The starting design is a 77-residue minibinder that lays one strand along a LIM zinc-binding domain-containing protein from Boreoeutheria and rests a helix against the neighbouring surface.

Target sequence: MNHPPSGEYFGRCGGCGEDVVGDGAGVVALDRVFHVGCFVCSTCRAQLRGQHFYAVERRAYCESCYVATLEKCSTCSQPILDRILRAMGKAYHPGCFTCVVCHRGLDGIPFTVDATSQIHCIEDFHRKFAPRCSVCGGAIMPEPGQEETVRIVALDRSFHIGCYKCEECGLLLSSEGECQGCYPLDGHILCKACSAWRIQELSATVTTDC

Starting binder sequence: GKKPSPYHPTIYYNLRSKRSGKPLYARVEFDLEKDSFEIEVLEGSDLSEEEREELLEIIYNSALEQLERLKKLYRPQ

Predicted starting complex, target first:
């Protein structure tokens, strides 16, 4: 057994746990002492003495391995170097967190998601998924300041109030009152008069047996 | 049952404290049939209690407004 080199004691190595003894035997980093050979990148084990290194949670890394530890934006796949926006279990640059429809930035703005987890602003989500009018095909949306019903439902179809008309004569119908209501026939939206006339025509055809 | 439903919409809030710039990330789940909502904080451990309460009040007031808008759009009848 050789005599150990004499020299001053510097503490226990933060890497291997053995004593660091002698001039030039160690380095001081991360508020600890290390043997020169024990101060290495936590990932690739490259020696870090005399090199630029990074500390993450008291572990040392070389530059390339440090960059590899950075979270990447779920939109652009680039490392996030500054503030991270966290949403939906993912990380984003704040500027990459946008509505899928209008591309408005949603950092600090309420948002929602569809069934495929795509990010929407509230307005575009509701416009995209609102009931559709059976007449004009447009979305049926509440408007600011309106207190009345915005949608009429008949025969499992939706209508704007102004689109709820007799298919034969165009009379504007209402969900209130018997005289202004829908009198459906064969899946058609009809007013009382047009429904009655068509029923009378059908009865005459059956009766006369032409 | 558990169905994708316009009666249980969700809204997410990603707010930041004016004092510290630290984030609060929360989910609001609405129940339009029960005329209610629940707030779940998903991230925000770095905020002081005072900061957290201030941001949660902002979320609560916004959720009340959104509840009324959602009921008008999707109200069951």
């Amino acid at each position: 057994m050789n005599h150990p080199p004499s020299g001053e004691y510097f503490g226990r190595c933060g890497g291997c746990g053995e004593d660091v003894v002698g001039d030039g035997a160690g380095v001081v980093a991360l508020d600890r002492v290390f043997h020169v050979g024990c101060f290495v990148c936590s990932t690739c084990r490259a020696q870090l003495r005399g090199q630029h290194f990074y500390a993450v949670e008291r572990r040392a890394y070389c530059e390339s391995c440090y960059v590899a530890t950075l979270e990447k934006c779920s939109t652009c796949s680039q490392p996030i170097l500054d503030r991270i926006l966290r949403a939906m279990g993912k990380a984003y640059h704040p500027g990459c967190f946008t509505c899928v429809v209008c591309h408005r930035g949603l950092d600090g703005i309420p948002f929602t998601v569809d069934a495929t987890s795509q990010i929407h602003c509230i307005e575009d989500f509701h416009r995209k998924f609102a009931p559709r009018c059976s007449v004009c095909g447009g979305a049926i949306m509440p408007e600011p300041g309106q207190e009345e019903t915005v949608r009429i439902v008949a025969l499992d179809r939706s209508f704007h109030i102004g689109c709820y008309k007799c298919e034969e004569c165009g009379l504007l119908l209402s969900s209130e009152g018997e005289c202004q209501g829908c009198y459906p026939l064969d899946g058609h939206i009809l007013c009382k008069a047009c429904s009655a006339w068509r029923i009378q025509e059908l009865s005459a055809t059956v009766t006369t047996d032409c | 049952g558990k169905k994708p439903s316009p009666y249980h919409p969700t809204i997410y809030y990603n707010l930041r404290s004016k004092r510290s710039g630290k984030p609060l990330y929360a989910r609001v789940e609405f129940d339009l049939e029960k005329d209610s909502f629940e707030i779940e904080v998903l991230e925000g451990s770095d905020l002081s209690e005072e900061e957290r309460e201030e941001l949660l009040e902002i979320i609560y007031n916004s959720a009340l407004e959104q509840l009324e808008r959602l009921k008008k759009l999707y109200r069951p009848q």

All structures here are computer models, and every effect on binding is predicted from them rather than measured.

In the binder's first strand, T10, Y12 and N14 use their backbones to hydrogen-bond with target T112, F111 and G108, while I11 lies against target P110 and I122. Y25, on the second strand, covers target A87 and F111. From the helix, R69 forms a salt bridge with target E123, and L70, L73 and Y74 gather around target H126. Each variant is compared with the baseline, the best design so far.

What does I11S+Y25L+R69P do? Predicted affinity decreases sharply. The variant cannot be placed reliably, so its contacts are unknown. Serine offers less nonpolar surface than I11, leucine cannot make Y25's hydrogen bond to the backbone of target M88, and proline tends to break helices. Any of these could contribute.

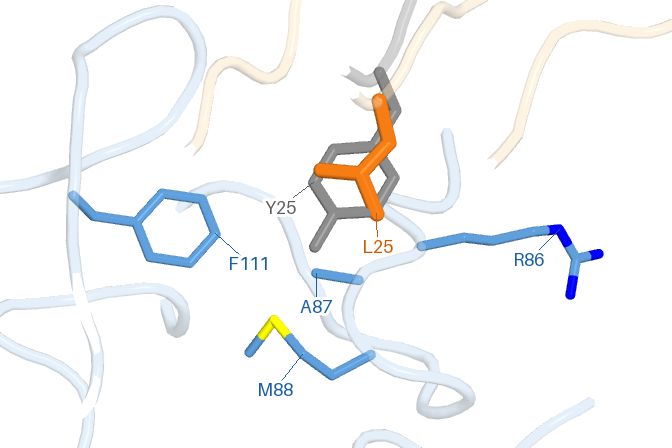
Y25L near target A87, M88 and F111, with the old side chain gray, the new one orange and target residues blue. Each close-up shows one of several predicted models, with close polar atoms joined by dashes; the text counts only contacts that most of the models share.

How does L73R fare in the helix? It is predicted to weaken binding. Binder L73 nestles against target H126 and P142. No dependable arrangement emerges for arginine, but a long, charged side chain plausibly suits those rings less well.

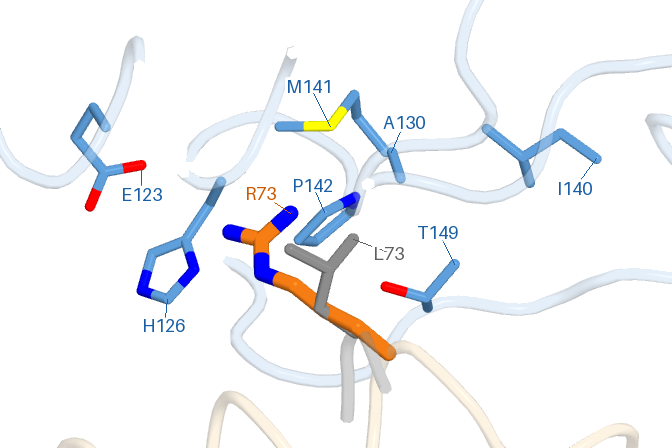
L73R with target H126, M141 and P142.

What follows from Y12L+Y25N+Y74R? The predicted effect is strongly negative. In the baseline, binder Y12 and Y25 both meet target F111, and Y74 hydrogen-bonds to target H126. Losing these aromatic side chains may loosen both strands and helix, though the new geometry is uncertain.

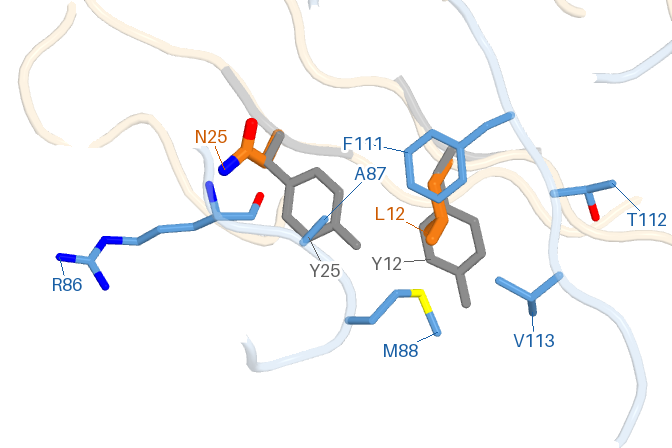
Y12L and Y25N overlaid on the baseline pose, beside target A87, M88 and F111.

How does I11W+Y12M+L73H compare? It is expected to reduce affinity, and its position on the target is unresolved. Tryptophan might crowd target P110 and I122, methionine removes a ring from beside target F111, and histidine brings polarity to a leucine site. Their shares cannot be separated.

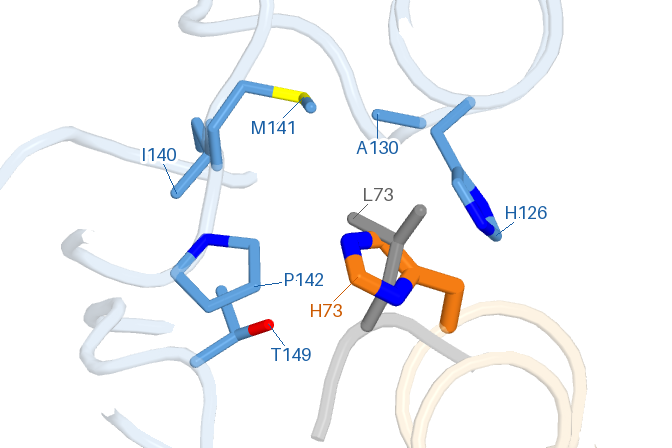
L73H among target H126, M141 and P142.

What about Y12M+R16I+L70K? This combination is predicted to destabilize the complex greatly. Replacing binder R16 removes a positive charge close to target R83, which could help in principle. However, the variant also gives up Y12's ring and puts lysine where L70 meets target H126. With no trustworthy model, one can only infer that the costs outweigh any relief.

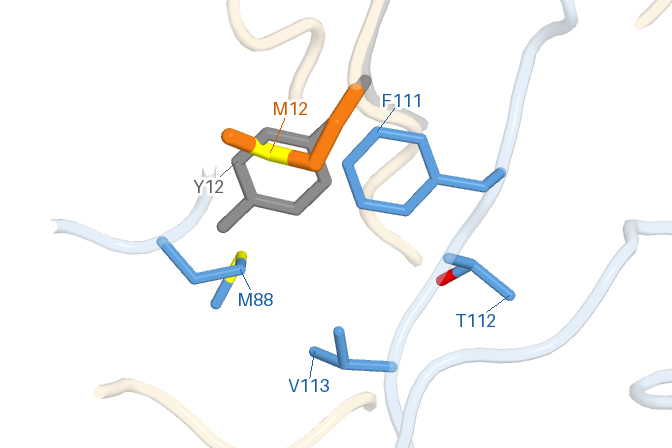
Y12M superimposed on the baseline pose, near target M88 and F111.

What happens with I11L+Y74R? Predicted affinity decreases steeply, and no clear binding mode appears. Leucine keeps position 11 nonpolar but changes its branching, while arginine replaces the phenol beside target H126 with a flexible cation. The latter is the larger chemical change, though neither is tested alone.

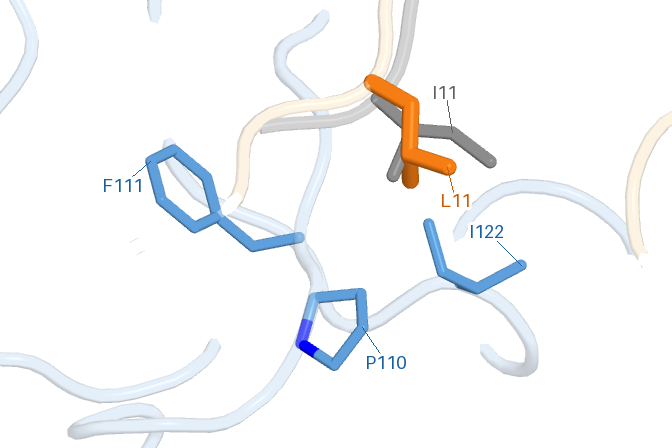
I11L laid onto the baseline pose, with target P110, F111 and I122.

What is the effect of K72T? It is predicted to strengthen binding greatly. The lysine on the binder's helix only grazes target Q146 and V150, whereas threonine settles against E148 and T149 in the same loop. The backbones of binder L73 and Y74 also gain hydrogen bonds to target R151, and Y74 reaches target P131. This suggests that the swap lets the helix end seat more closely. K72T enters the baseline.

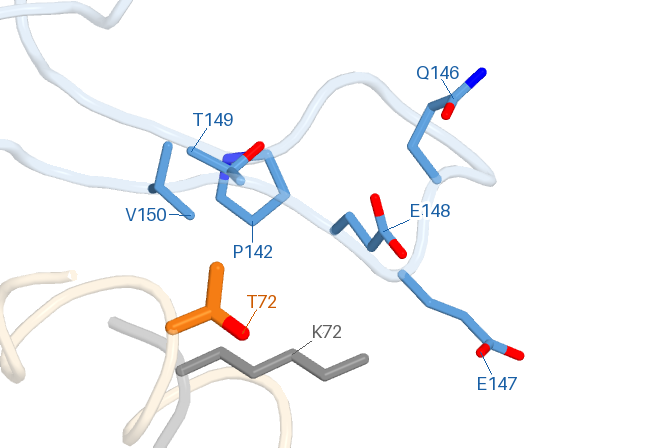
K72T beside target Q146, E148, T149 and V150.

Where does L15V+L70F+L73A lead? It is expected to reduce affinity substantially. Baseline L15 touches target G108, L70 skims target H126, and L73 fits against target H126, M141 and P142. Alanine could leave a gap there, but the variant has no reliable placement and the other mutations may matter too.

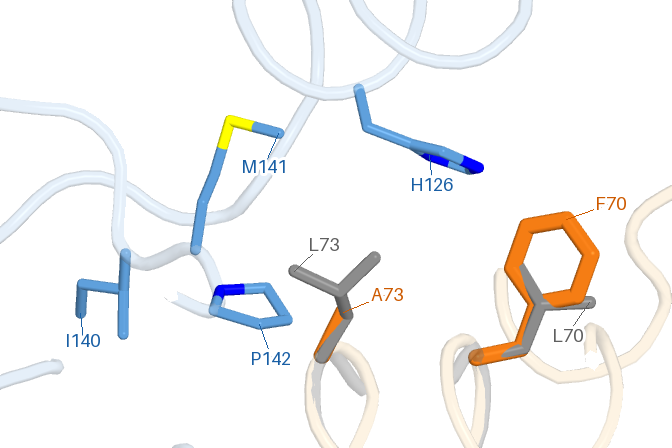
L73A and L70F overlaid on the baseline pose, near target H126, M141 and P142.

How does the first strand respond to N14Q? The predicted effect is large and negative. Binder N14 hydrogen-bonds to the backbone of target L106 and G108. Glutamine carries the same amide one carbon farther out, so it may overshoot those partners, although its own contacts cannot be established.

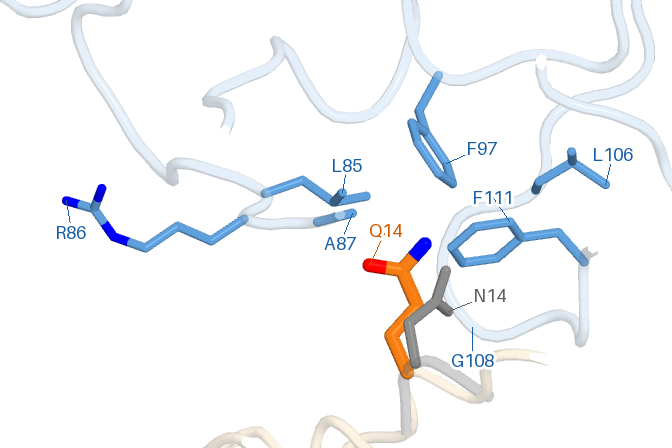
N14Q with target R86, L106 and G108.

What comes of T10S+L73W+Y74L? It is predicted to weaken binding severely, leaving the pose in doubt. Binder T10 bonds through its backbone, which serine retains. Tryptophan may be too bulky for L73's site, and leucine cannot reproduce Y74's hydrogen bond to target H126. These explanations remain tentative.

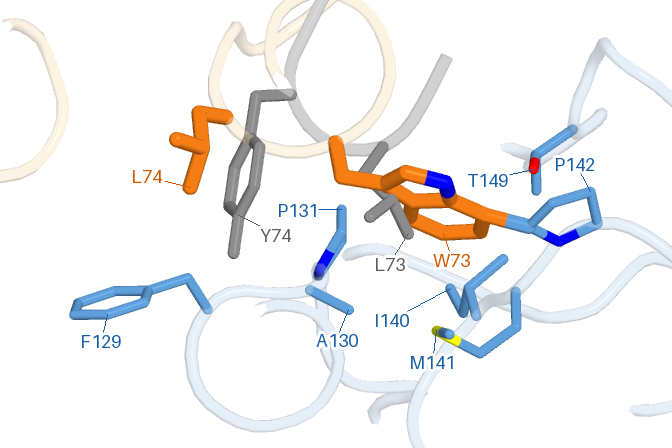
L73W and Y74L near target P131, M141 and P142.

And N14Y+R75D? Predicted affinity decreases by a wide margin. Tyrosine puts a large ring where a small amide meets the target backbone. R75D reverses a charge in the binder's tail that has only fleeting contact with target R151. Crowding at position 14 is plausible, but no firm structure supports it.

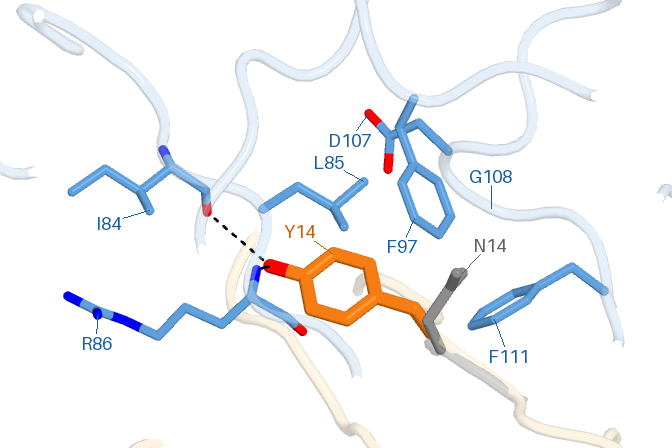
N14Y amid target L85, R86, D107 and G108.

What does P9M+T72R bring? It is expected to enhance affinity. Binder P9 has no lasting target contact, whereas methionine reaches from the strand to target T112, F125 and H126. Arginine at 72 gives up threonine's contacts with target E148 and T149 and merely brushes E147. The contacts point toward methionine, though no variant isolates it. Both mutations are carried forward.

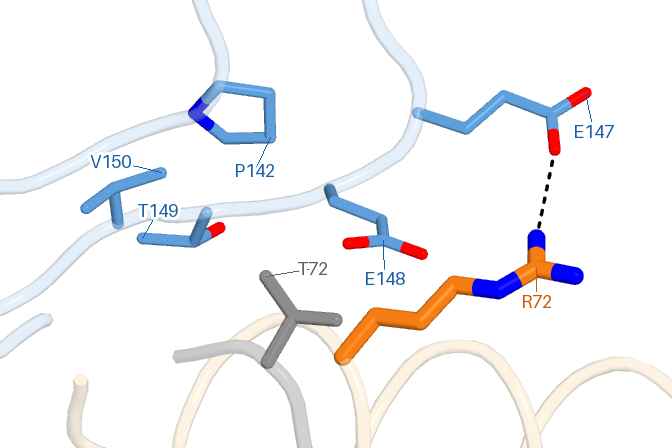
T72R alongside target E147, E148 and T149.

How does N14D play out? It is predicted to destabilize the complex. In this baseline, binder N14 rests on target L85 and hydrogen-bonds to the backbones of target R86 and G108. Aspartate loses these contacts and sits near the like charge of target D107. Its side chain also lacks asparagine's hydrogen-bond donor, which probably adds to the cost. Elsewhere, binder M9 and Y74 gain contact with target I122 and A130, but R16 and Y25 slip off target R83 and F111.

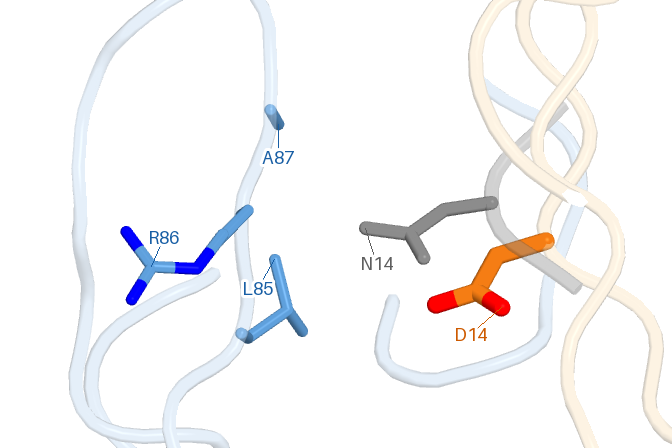
N14D next to target L85, R86 and A87.

What results from R69Y+R72L+Q77H? Predicted affinity increases. Binder Y69 trades the salt bridge with target E123 for contact with the rings of H126 and P142. L72 lies against target P142, E147 and E148, where arginine made little contact. In the tail, H77 keeps glutamine's backbone pairing with target R151, adds hydrogen bonds to T149 and leans on I161, while the backbone of binder P76 also bonds to target T149. Closer packing and a better anchored tail may both contribute, and all three mutations join the baseline.

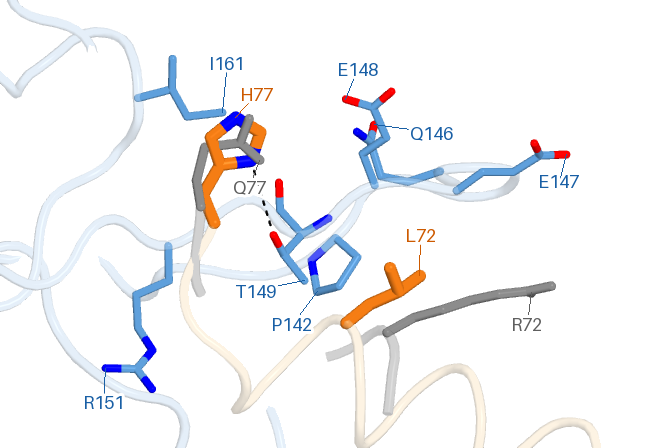
Q77H and R72L with target P142, E148, T149, R151 and I161.

What does K2R+K71R do? Predicted affinity is essentially unchanged. Neither residue at binder position 2 engages the target steadily. At 71, lysine only skirts target T149, and arginine similarly skirts E147 and T149. Both swaps preserve charge outside the core interface, which probably explains the neutral result. The baseline stays as it is.

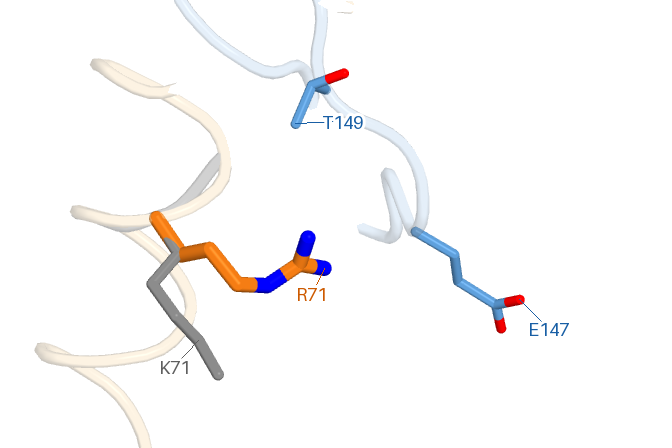
K71R near target E147 and T149.

The best design overall carries P9M+R69Y+K72L+Q77H relative to the start. It is predicted to bind far more strongly, and its interface is modelled with confidence.

Final binder sequence: GKKPSPYHMTIYYNLRSKRSGKPLYARVEFDLEKDSFEIEVLEGSDLSEEEREELLEIIYNSALEQLEYLKLLYRPH

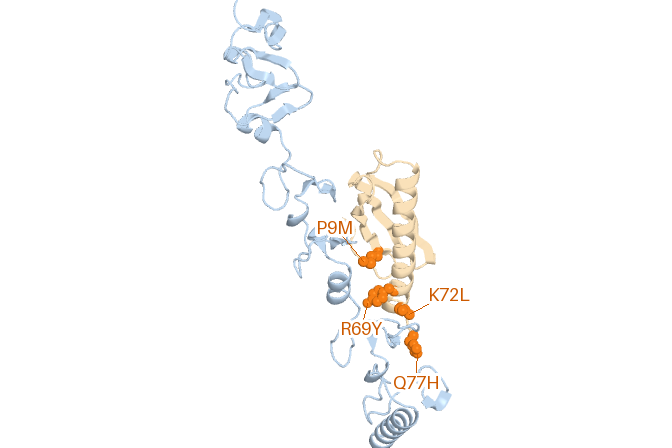
The whole final complex, with the target pale blue, the binder pale orange and side chains that differ from the start as orange spheres.

The predictions favor a binder strand whose backbone bonds to target G108, F111 and T112, with asparagine at position 14, where both glutamine and aspartate fare worse. The preferred design also has nonpolar M9 and I11 facing target F125 and I122, and aromatic Y12 and Y25 around target F111, although these positions are changed only in combinations.

On the helix, the predictions favor leucine at 73 and tyrosines at 69 and 74, covering the target surface around H126, P131 and P142. At 72, uncharged threonine and leucine meet the target loop around E148 more fully than lysine or arginine, and a tail ending in histidine can hydrogen-bond with target T149 and R151. The predictions argue against extra length or negative charge at binder position 14 and arginine at 73, and more tentatively against proline within the helix or removal of the interface tyrosines.